# An antibody Fv against a putative Fis-like DNA-binding protein

Target, a putative Fis-like DNA-binding protein: MTERNLLSSERSSHLSGTLADPSDSAQPQPLREAVEMAMRRYFEHLDGSQTTDLYAMVMAEVEAPLLACVMEHTDGNQTRAADVLGLNRGTLRKKLKLYGLIESDAP

Starting antibody Fv: VH: EVQLVQSGAEVKKPGESLKISCKGSGYSSTSNLIGWVRQMPGKGLEWMGIINLKFSVKRYSPSFQGQVTISADKSISTAYLQWSSLKASDTAMYYCARAASGPRPLDFWGQGTLVTVSS VL: DIVMTQSPDSLAVSLGERATINCKSSQSVYNDELGLNLLAWYQQKPGQPPKLLIYWASIRASGVPDRFSGSGSGTDFTLTISSLQAEDVAVYYCQQSLEGRSTFGQGTKVEIK

The predicted pose of the binder on its target:
Amino acid sequence: MTERNLLSSERSSHLSGTLADPSDSAQPQPLREAVEMAMRRYFEHLDGSQTTDLYAMVMAEVEAPLLACVMEHTDGNQTRAADVLGLNRGTLRKKLKLYGLIESDAP
Amino acid sequence: EVQLVQSGAEVKKPGESLKISCKGSGYSSTSNLIGWVRQMPGKGLEWMGIINLKFSVKRYSPSFQGQVTISADKSISTAYLQWSSLKASDTAMYYCARAASGPRPLDFWGQGTLVTVSS
Amino acid sequence: DIVMTQSPDSLAVSLGERATINCKSSQSVYNDELGLNLLAWYQQKPGQPPKLLIYWASIRASGVPDRFSGSGSGTDFTLTISSLQAEDVAVYYCQQSLEGRSTFGQGTKVEIK
């Protein structure tokens, strides 16, 4: 599972519908299909429990690796990362602190 | 399967230095955090701090800030907890534990390293 | 620093009966950016490391029996064991992880009456 795979997918599609997904497949899989498969698996294994926080759970699970990968790609440069993500720099910093990707200002 | 293997028990005298380790395996190397937890004999759990293995971003409990050093060597998926000068009050069990991301809990725990500091 | 206070400190419950442990935080552990309460519950049996039971207040960790459940929000949280088994004798800890720094409650010892 290398970042070269993501770069290759990005060159070929610019995220228009294809990302390399090396987890369970020998073939590239669009991000939308990977998410759908994960959600189908989640609901298949739901043990009769009710959840009201599903949106929050899914977004946190997706956001964590997204931010980590972009920070690695930009060698920790927050300004470049904000540009790549298309986010306000202040918004990005708040998220990065949340996910433990940059140091907190608290003592 | 995720596994965390800690270095062996230590018997030390006050004033000595010590560095204990926590080696992880069975998870991706992208964005795991390793936390350190102290448990003094007969007492509860105390969160000491946490480090992101990839980026070496770390945070300490105020109670432990300046008392220990948390560090990592990402090339071998290992986190460290270090004292420059041990005290008898540092006698405790020390656990490491993994979080898959900042908001995620400590879902896999090491076996613990018993540190005994006595004159 | 967010103080986590558990009640009771110890609890004796008959086999098959319900055990209820409360955890109160000195301030809300709800994270607005995520929309989640950053609260977890751990079980520690004698001579063993802690084991994760519940996270984000109510989500059961993989492999944890469904007799364990978590509820609550903001500052007040509850761990419930619907039908206590012999293997559930342990100390239980709540933990908050708001703002990337964490604190544990003092622990609640559960015994068989």

The site spanned helical stretches of the target and the loops beside them. The antibody's light domain, VL, covered target A56, M57 and A60. Its heavy domain, VH, reached target M71 and E72 and followed the tail from G100 onward. The two domains met at target L98.

No binding was measured here; every structure and effect is a prediction. Numbering is sequential along each chain, and antibody residues carry a VH or VL label. Each mutant was compared with the parent sequence, meaning the best design up to that point.

## CDR-L1 and the VH loops around target K94 to G100

The first mutant, VL E33->D, shortened a CDR-L1 side chain that formed a salt bridge with target K95. The substitution was predicted to be tolerated, without a clear gain, and the parent sequence was kept. Aspartate paired with target K94 instead, so the neighbouring lysines apparently offered a partner for either length of acid.

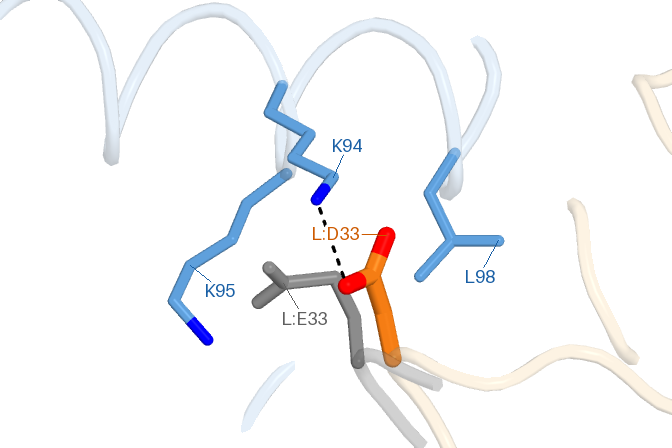
VL E33->D, with the old side chain in gray, the new one in orange, and target K94, K95 and L98 in blue. In every panel, a dashed line is a polar contact in that particular model; a bond that most other predictions lack is treated as absent in the text.

In CDR-H3, VH P103->W replaced a proline resting against target L98 and Y99. This mutant was a far poorer predicted binder. It could not be placed reliably on the target, so its contacts were unknown. Tryptophan may simply have been too bulky for the space.

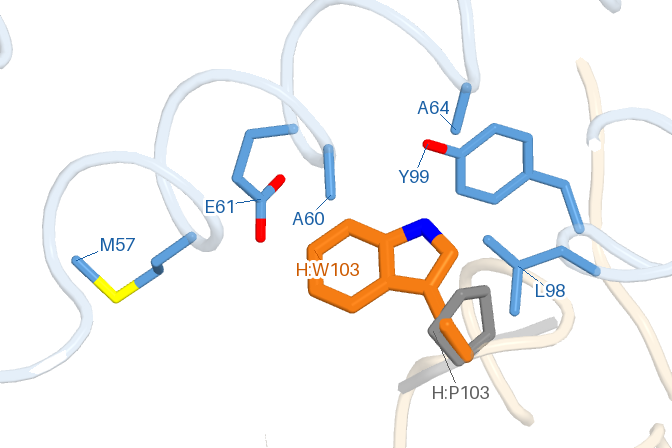
VH P103->W among target A60, E61, L98 and Y99.

VH N52->K came with VH G102->E. The asparagine had hydrogen-bonded to the backbone of target G100, while the glycine only grazed target L98 and Y99. The predicted effect was strongly negative, and no trustworthy arrangement of the complex emerged. Long, charged side chains may have been hard to fit against this uncharged stretch, though either substitution could have been responsible.

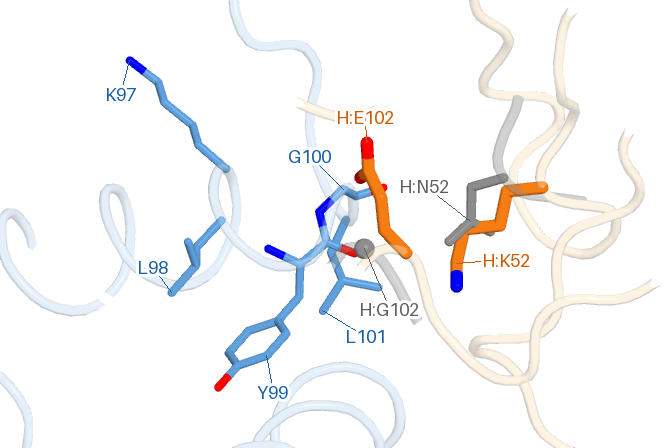
VH N52->K and VH G102->E beside target L98, Y99 and G100.

## CDR-H1 and CDR-H2 along the helix bearing target A68

VH S31->T added a methyl group to a residue in marginal contact with target A68. The mutant outperformed the parent sequence in silico and took its place. Threonine packed against target A64 and P65, suggesting that a little extra nonpolar surface suited these small side chains.

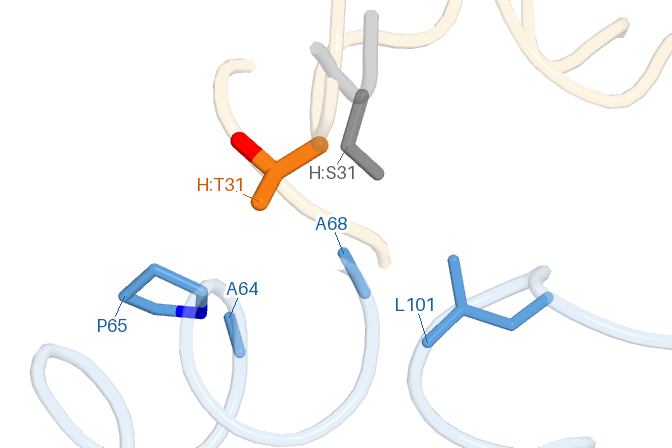
VH S31->T with target A64, P65 and A68.

The next mutant combined VH F55->M with VH G102->P. The phenylalanine had nestled among target A68, M71, E72 and L101, and the glycine lay just within reach of target L98 and Y99. The pair was predicted to diminish binding severely, and no dependable pose was found. Losing the flat ring and restricting the CDR-H3 backbone with proline were both plausible causes.

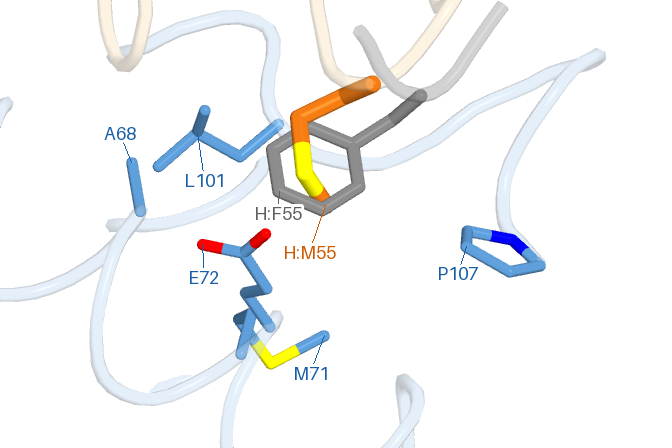
VH F55->M with target A68, M71, E72 and L101.

VH F55->V altered the same ring position, together with VH T30->V, where threonine lay against target A68. This combination underperformed in silico. VH V30 still met target A68, but VH V55 only brushed target L101. VH K54 also lost its salt bridge to target E72, and VH V57 its packing on target G100. Valine was probably too short to replace the ring, although neither substitution was tested alone.

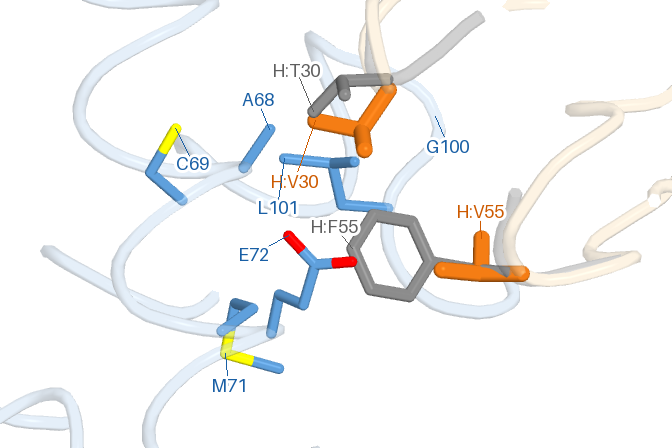
VH F55->V and VH T30->V near target A68, M71, E72 and L101.

## CDR-L2 and the loops flanking the site

VL L38->V changed a residue with no consistent target contact, and VL S58->L one that skimmed target T52. The predicted effect was neutral, so neither was retained. The new leucine packed against target T52, and VL I59 gained contact with target M57. Extra packing at this edge seemed to count for little.

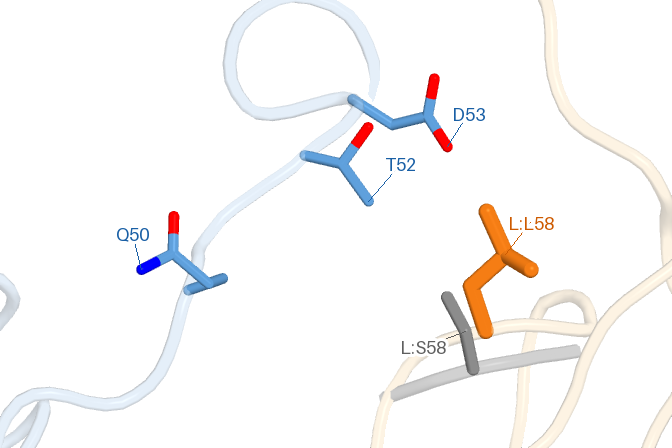
VL S58->L beside target Q50, T52 and D53.

VH S101->D was paired with VL R60->K. The serine had lightly touched target A64 and Y99, and the arginine had hydrogen-bonded to target S49. The result was a poorer predicted binder. Aspartate packed against target A64 and Y99, lysine found no steady partner, and the antibody shifted, with VH V57 leaving target G100. The cost may have come from the lost hydrogen bond or from placing a charge against a largely nonpolar surface.

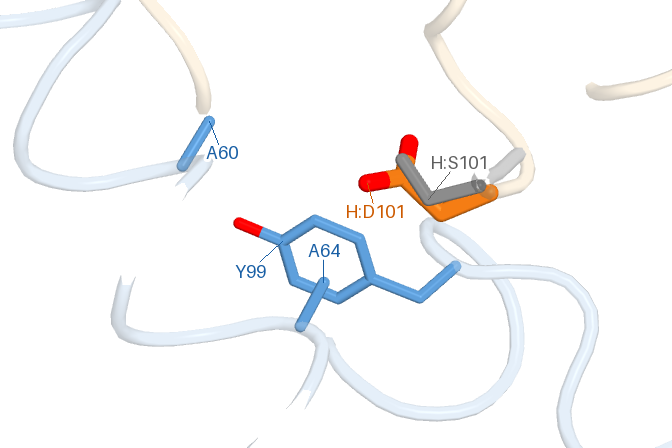
VH S101->D near target A60, A64 and Y99, with the old binder overlaid on the new pose.

VH R59->S removed an arginine that hydrogen-bonded to target S104 and to the backbone of target K97 and I102. Alongside it, VL L38->A trimmed a leucine without a regular target partner. Together they were predicted to be damaging. Serine hardly reached target S104, and VL L36 lost contact with target D53, although VL E99 gained a backbone hydrogen bond to target S104. Loss of the arginine's network seemed the likeliest cause, but it was not isolated.

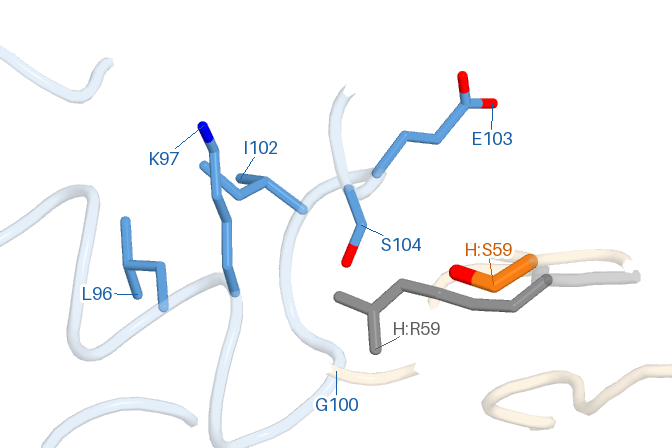
VH R59->S with target K97, I102 and S104.

## The surfaces around target L98 and E72

VH T30->P and VL L34->I altered residues that lay against target A68 and L98, respectively. The predicted effect was positive, and both entered the parent sequence. Proline touched target E72 as well as A68, while isoleucine stayed on target L98. VL I59 gained packing on target M57, and VH F55 lost its contact with target A68. Proline may have steadied CDR-H1, or isoleucine may have fitted better; the credit could not be divided.

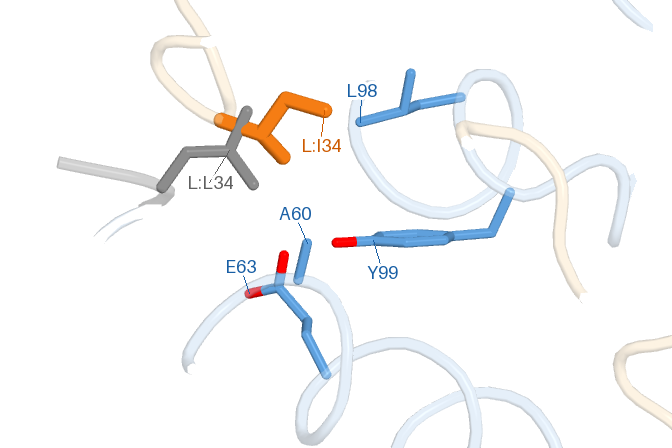
VL L34->I near target A60, E63, L98 and Y99.

VH G102->L put a side chain where glycine had scarcely met target L98 and Y99. It was predicted to be tolerated, without enough benefit to be kept. Leucine packed against target L98, Y99 and G100. There was evidently room, but the added packing may have been offset by the loss of glycine's backbone freedom.

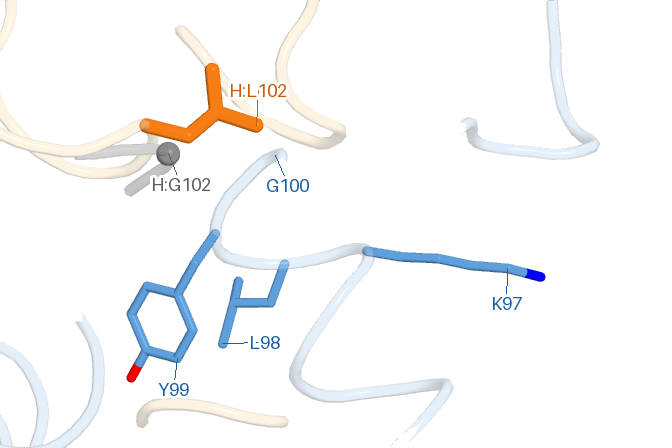
VH G102->L beside target L98, Y99 and G100.

VH K54->R exchanged a lysine that both packed against target E72 and formed a salt bridge with it. The mutant performed on a par with the parent sequence in silico and was set aside. Arginine preserved the salt bridge without the packing, suggesting that either basic residue could serve.

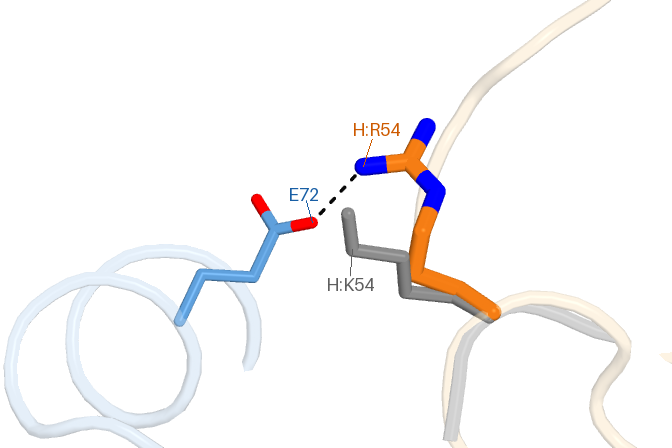
VH K54->R with target E72.

## CDR-L1 beside target D53 and A56

VL G35->I and VL L36->K changed adjacent residues facing target D53 and A56, which the glycine had grazed and the leucine had packed against. The pair was predicted to diminish binding. Lysine formed a salt bridge with target D53, while isoleucine made no lasting contact. The pose moved, pairing VL D32 and VL E33 with target K94 but undoing the packing of VL I34, VL I59 and VH P30 on target L98, M57 and E72, respectively. The new salt bridges apparently did not repay those losses.

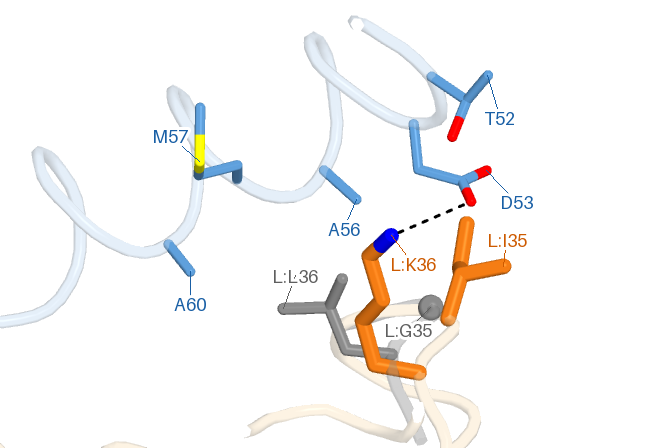
VL G35->I and VL L36->K near target D53, A56 and M57.

## The VH loops across target E61, E72 and Y99

VH K54->H replaced the lysine paired with target E72, and VH P103->V the proline on target L98 and Y99. This mutant was a better predicted binder and became the parent sequence. Histidine packed against and hydrogen-bonded to target E72, and valine kept the proline's partners. VH F55 regained target A68, VL W56 reached target E61 and VL R101 met target P107, while VH P30 left target E72. The combination may have seated the whole interface better, but neither substitution could be credited alone.

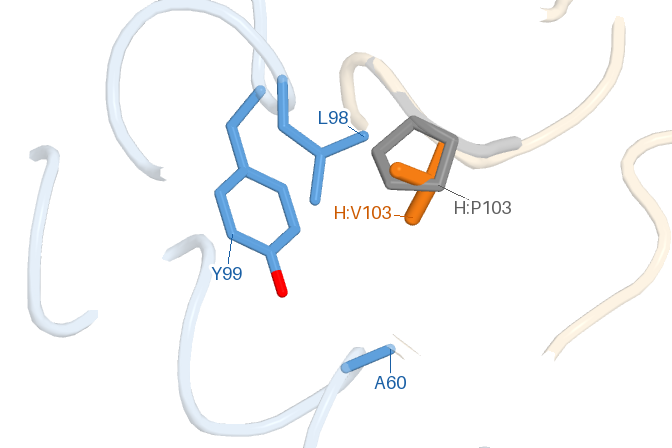
VH P103->V with target A60, L98 and Y99.

VH V103->L then enlarged the side chain on target L98 and Y99. The predicted effect was neutral, and valine stayed. Leucine additionally reached target A60, as did VL I34 and VL W56, but losses elsewhere included the salt bridge from VL E33 to target K95. Gains and losses probably cancelled out.

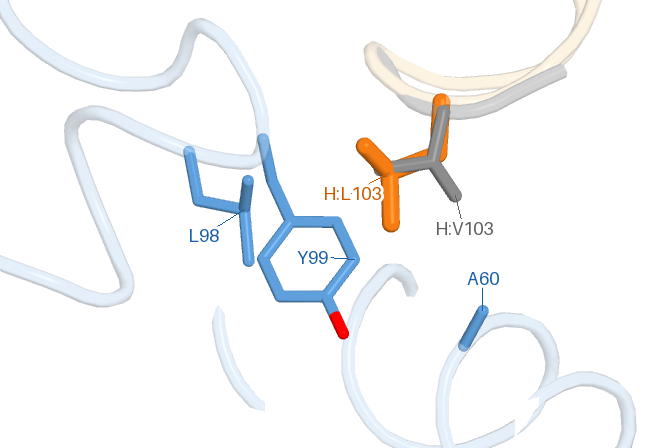
VH V103->L with target A60, L98 and Y99.

In CDR-H1, VH T31->M replaced the threonine on target A64 and P65, and VH L33->Y a leucine in faint contact with target Y99 and G100. In silico, the mutant underperformed. Tyrosine packed on target Y99 and G100 and hydrogen-bonded to the former's backbone. Methionine, however, met target A68 instead of the threonine's partners, and VH P30, VH H54 and VH R104 all lost packing. The larger side chains may have crowded out existing contacts.

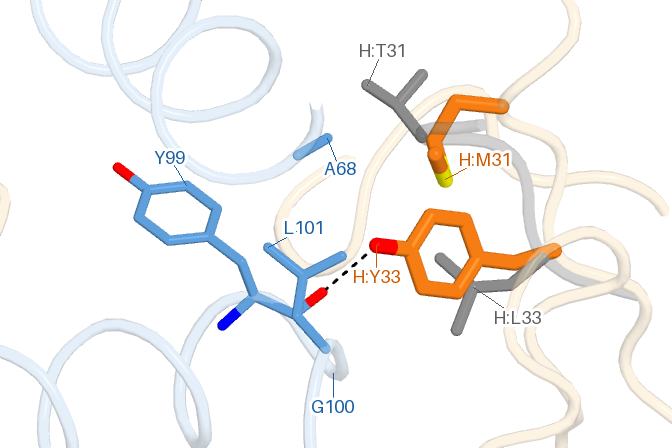
VH T31->M and VH L33->Y near target A68, Y99 and G100, with the old binder overlaid on the new pose.

VH G102->L was also combined with VH R104->S. The glycine now shared a backbone hydrogen bond with target Y99, and the arginine lay against target E61 in a salt bridge. The predicted effect was negative. Leucine packed on target L98, Y99 and G100 without that hydrogen bond, and serine scarcely reached target E61. Since leucine alone had been tolerated, losing the arginine was the likelier cause, although that earlier comparison used a different parent sequence.

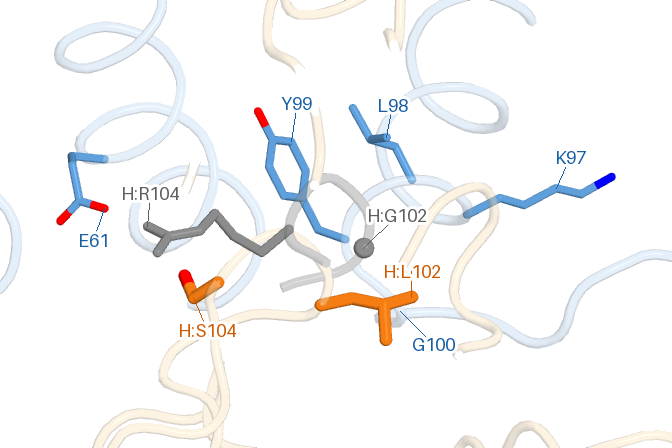
VH G102->L and VH R104->S with target E61, L98, Y99 and G100.

## The interface as a whole

The best design carried VH T30->P, VH S31->T, VH K54->H, VH P103->V and VL L34->I. It was a far better predicted binder than the starting antibody, and its interface was modelled with confidence.

Its sequence: VH: EVQLVQSGAEVKKPGESLKISCKGSGYSSPTNLIGWVRQMPGKGLEWMGIINLHFSVKRYSPSFQGQVTISADKSISTAYLQWSSLKASDTAMYYCARAASGVRPLDFWGQGTLVTVSS VL: DIVMTQSPDSLAVSLGERATINCKSSQSVYNDEIGLNLLAWYQQKPGQPPKLLIYWASIRASGVPDRFSGSGSGTDFTLTISSLQAEDVAVYYCQQSLEGRSTFGQGTKVEIK

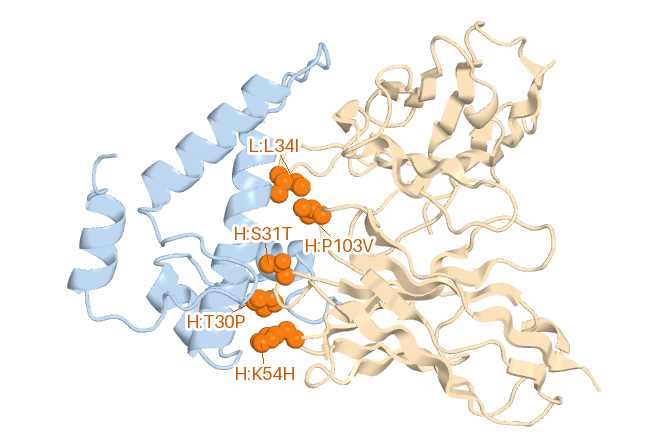
The final complex, with the target in pale blue, the binder in pale orange and side chains that differ from the start as orange spheres.

The predictions favored modestly sized side chains on the target's nonpolar patches: VH T31 on target A64 and P65, VH P30 on target A68, VL I34 on target L98, and valine or leucine at VH 103 on target L98 and Y99. Of the retained substitutions, only the threonine was shown to help by itself. The favored designs also kept aromatic VH F55 between target M71 and L101, VH V57 along the tail, and VL L36 and VL W56 around target A56 and M57.

Among polar contacts, they favored long-reaching arginines, with VH R59 on the backbone of target K97 and I102 and VH R104 opposite target E61. Target E72 accepted a basic or hydrogen-bonding partner at VH 54, and either acid served at VL 33.

They argued against tryptophan at VH 103. With less certainty, because the substitutions came in pairs, they also disfavored replacing VH F55, shortening the interface arginines, crowding CDR-H1, putting proline at VH 102, or adding charge at VH 52, VH 101, VH 102 or VL 36. New contacts were often not enough to boost predicted binding when they displaced existing ones.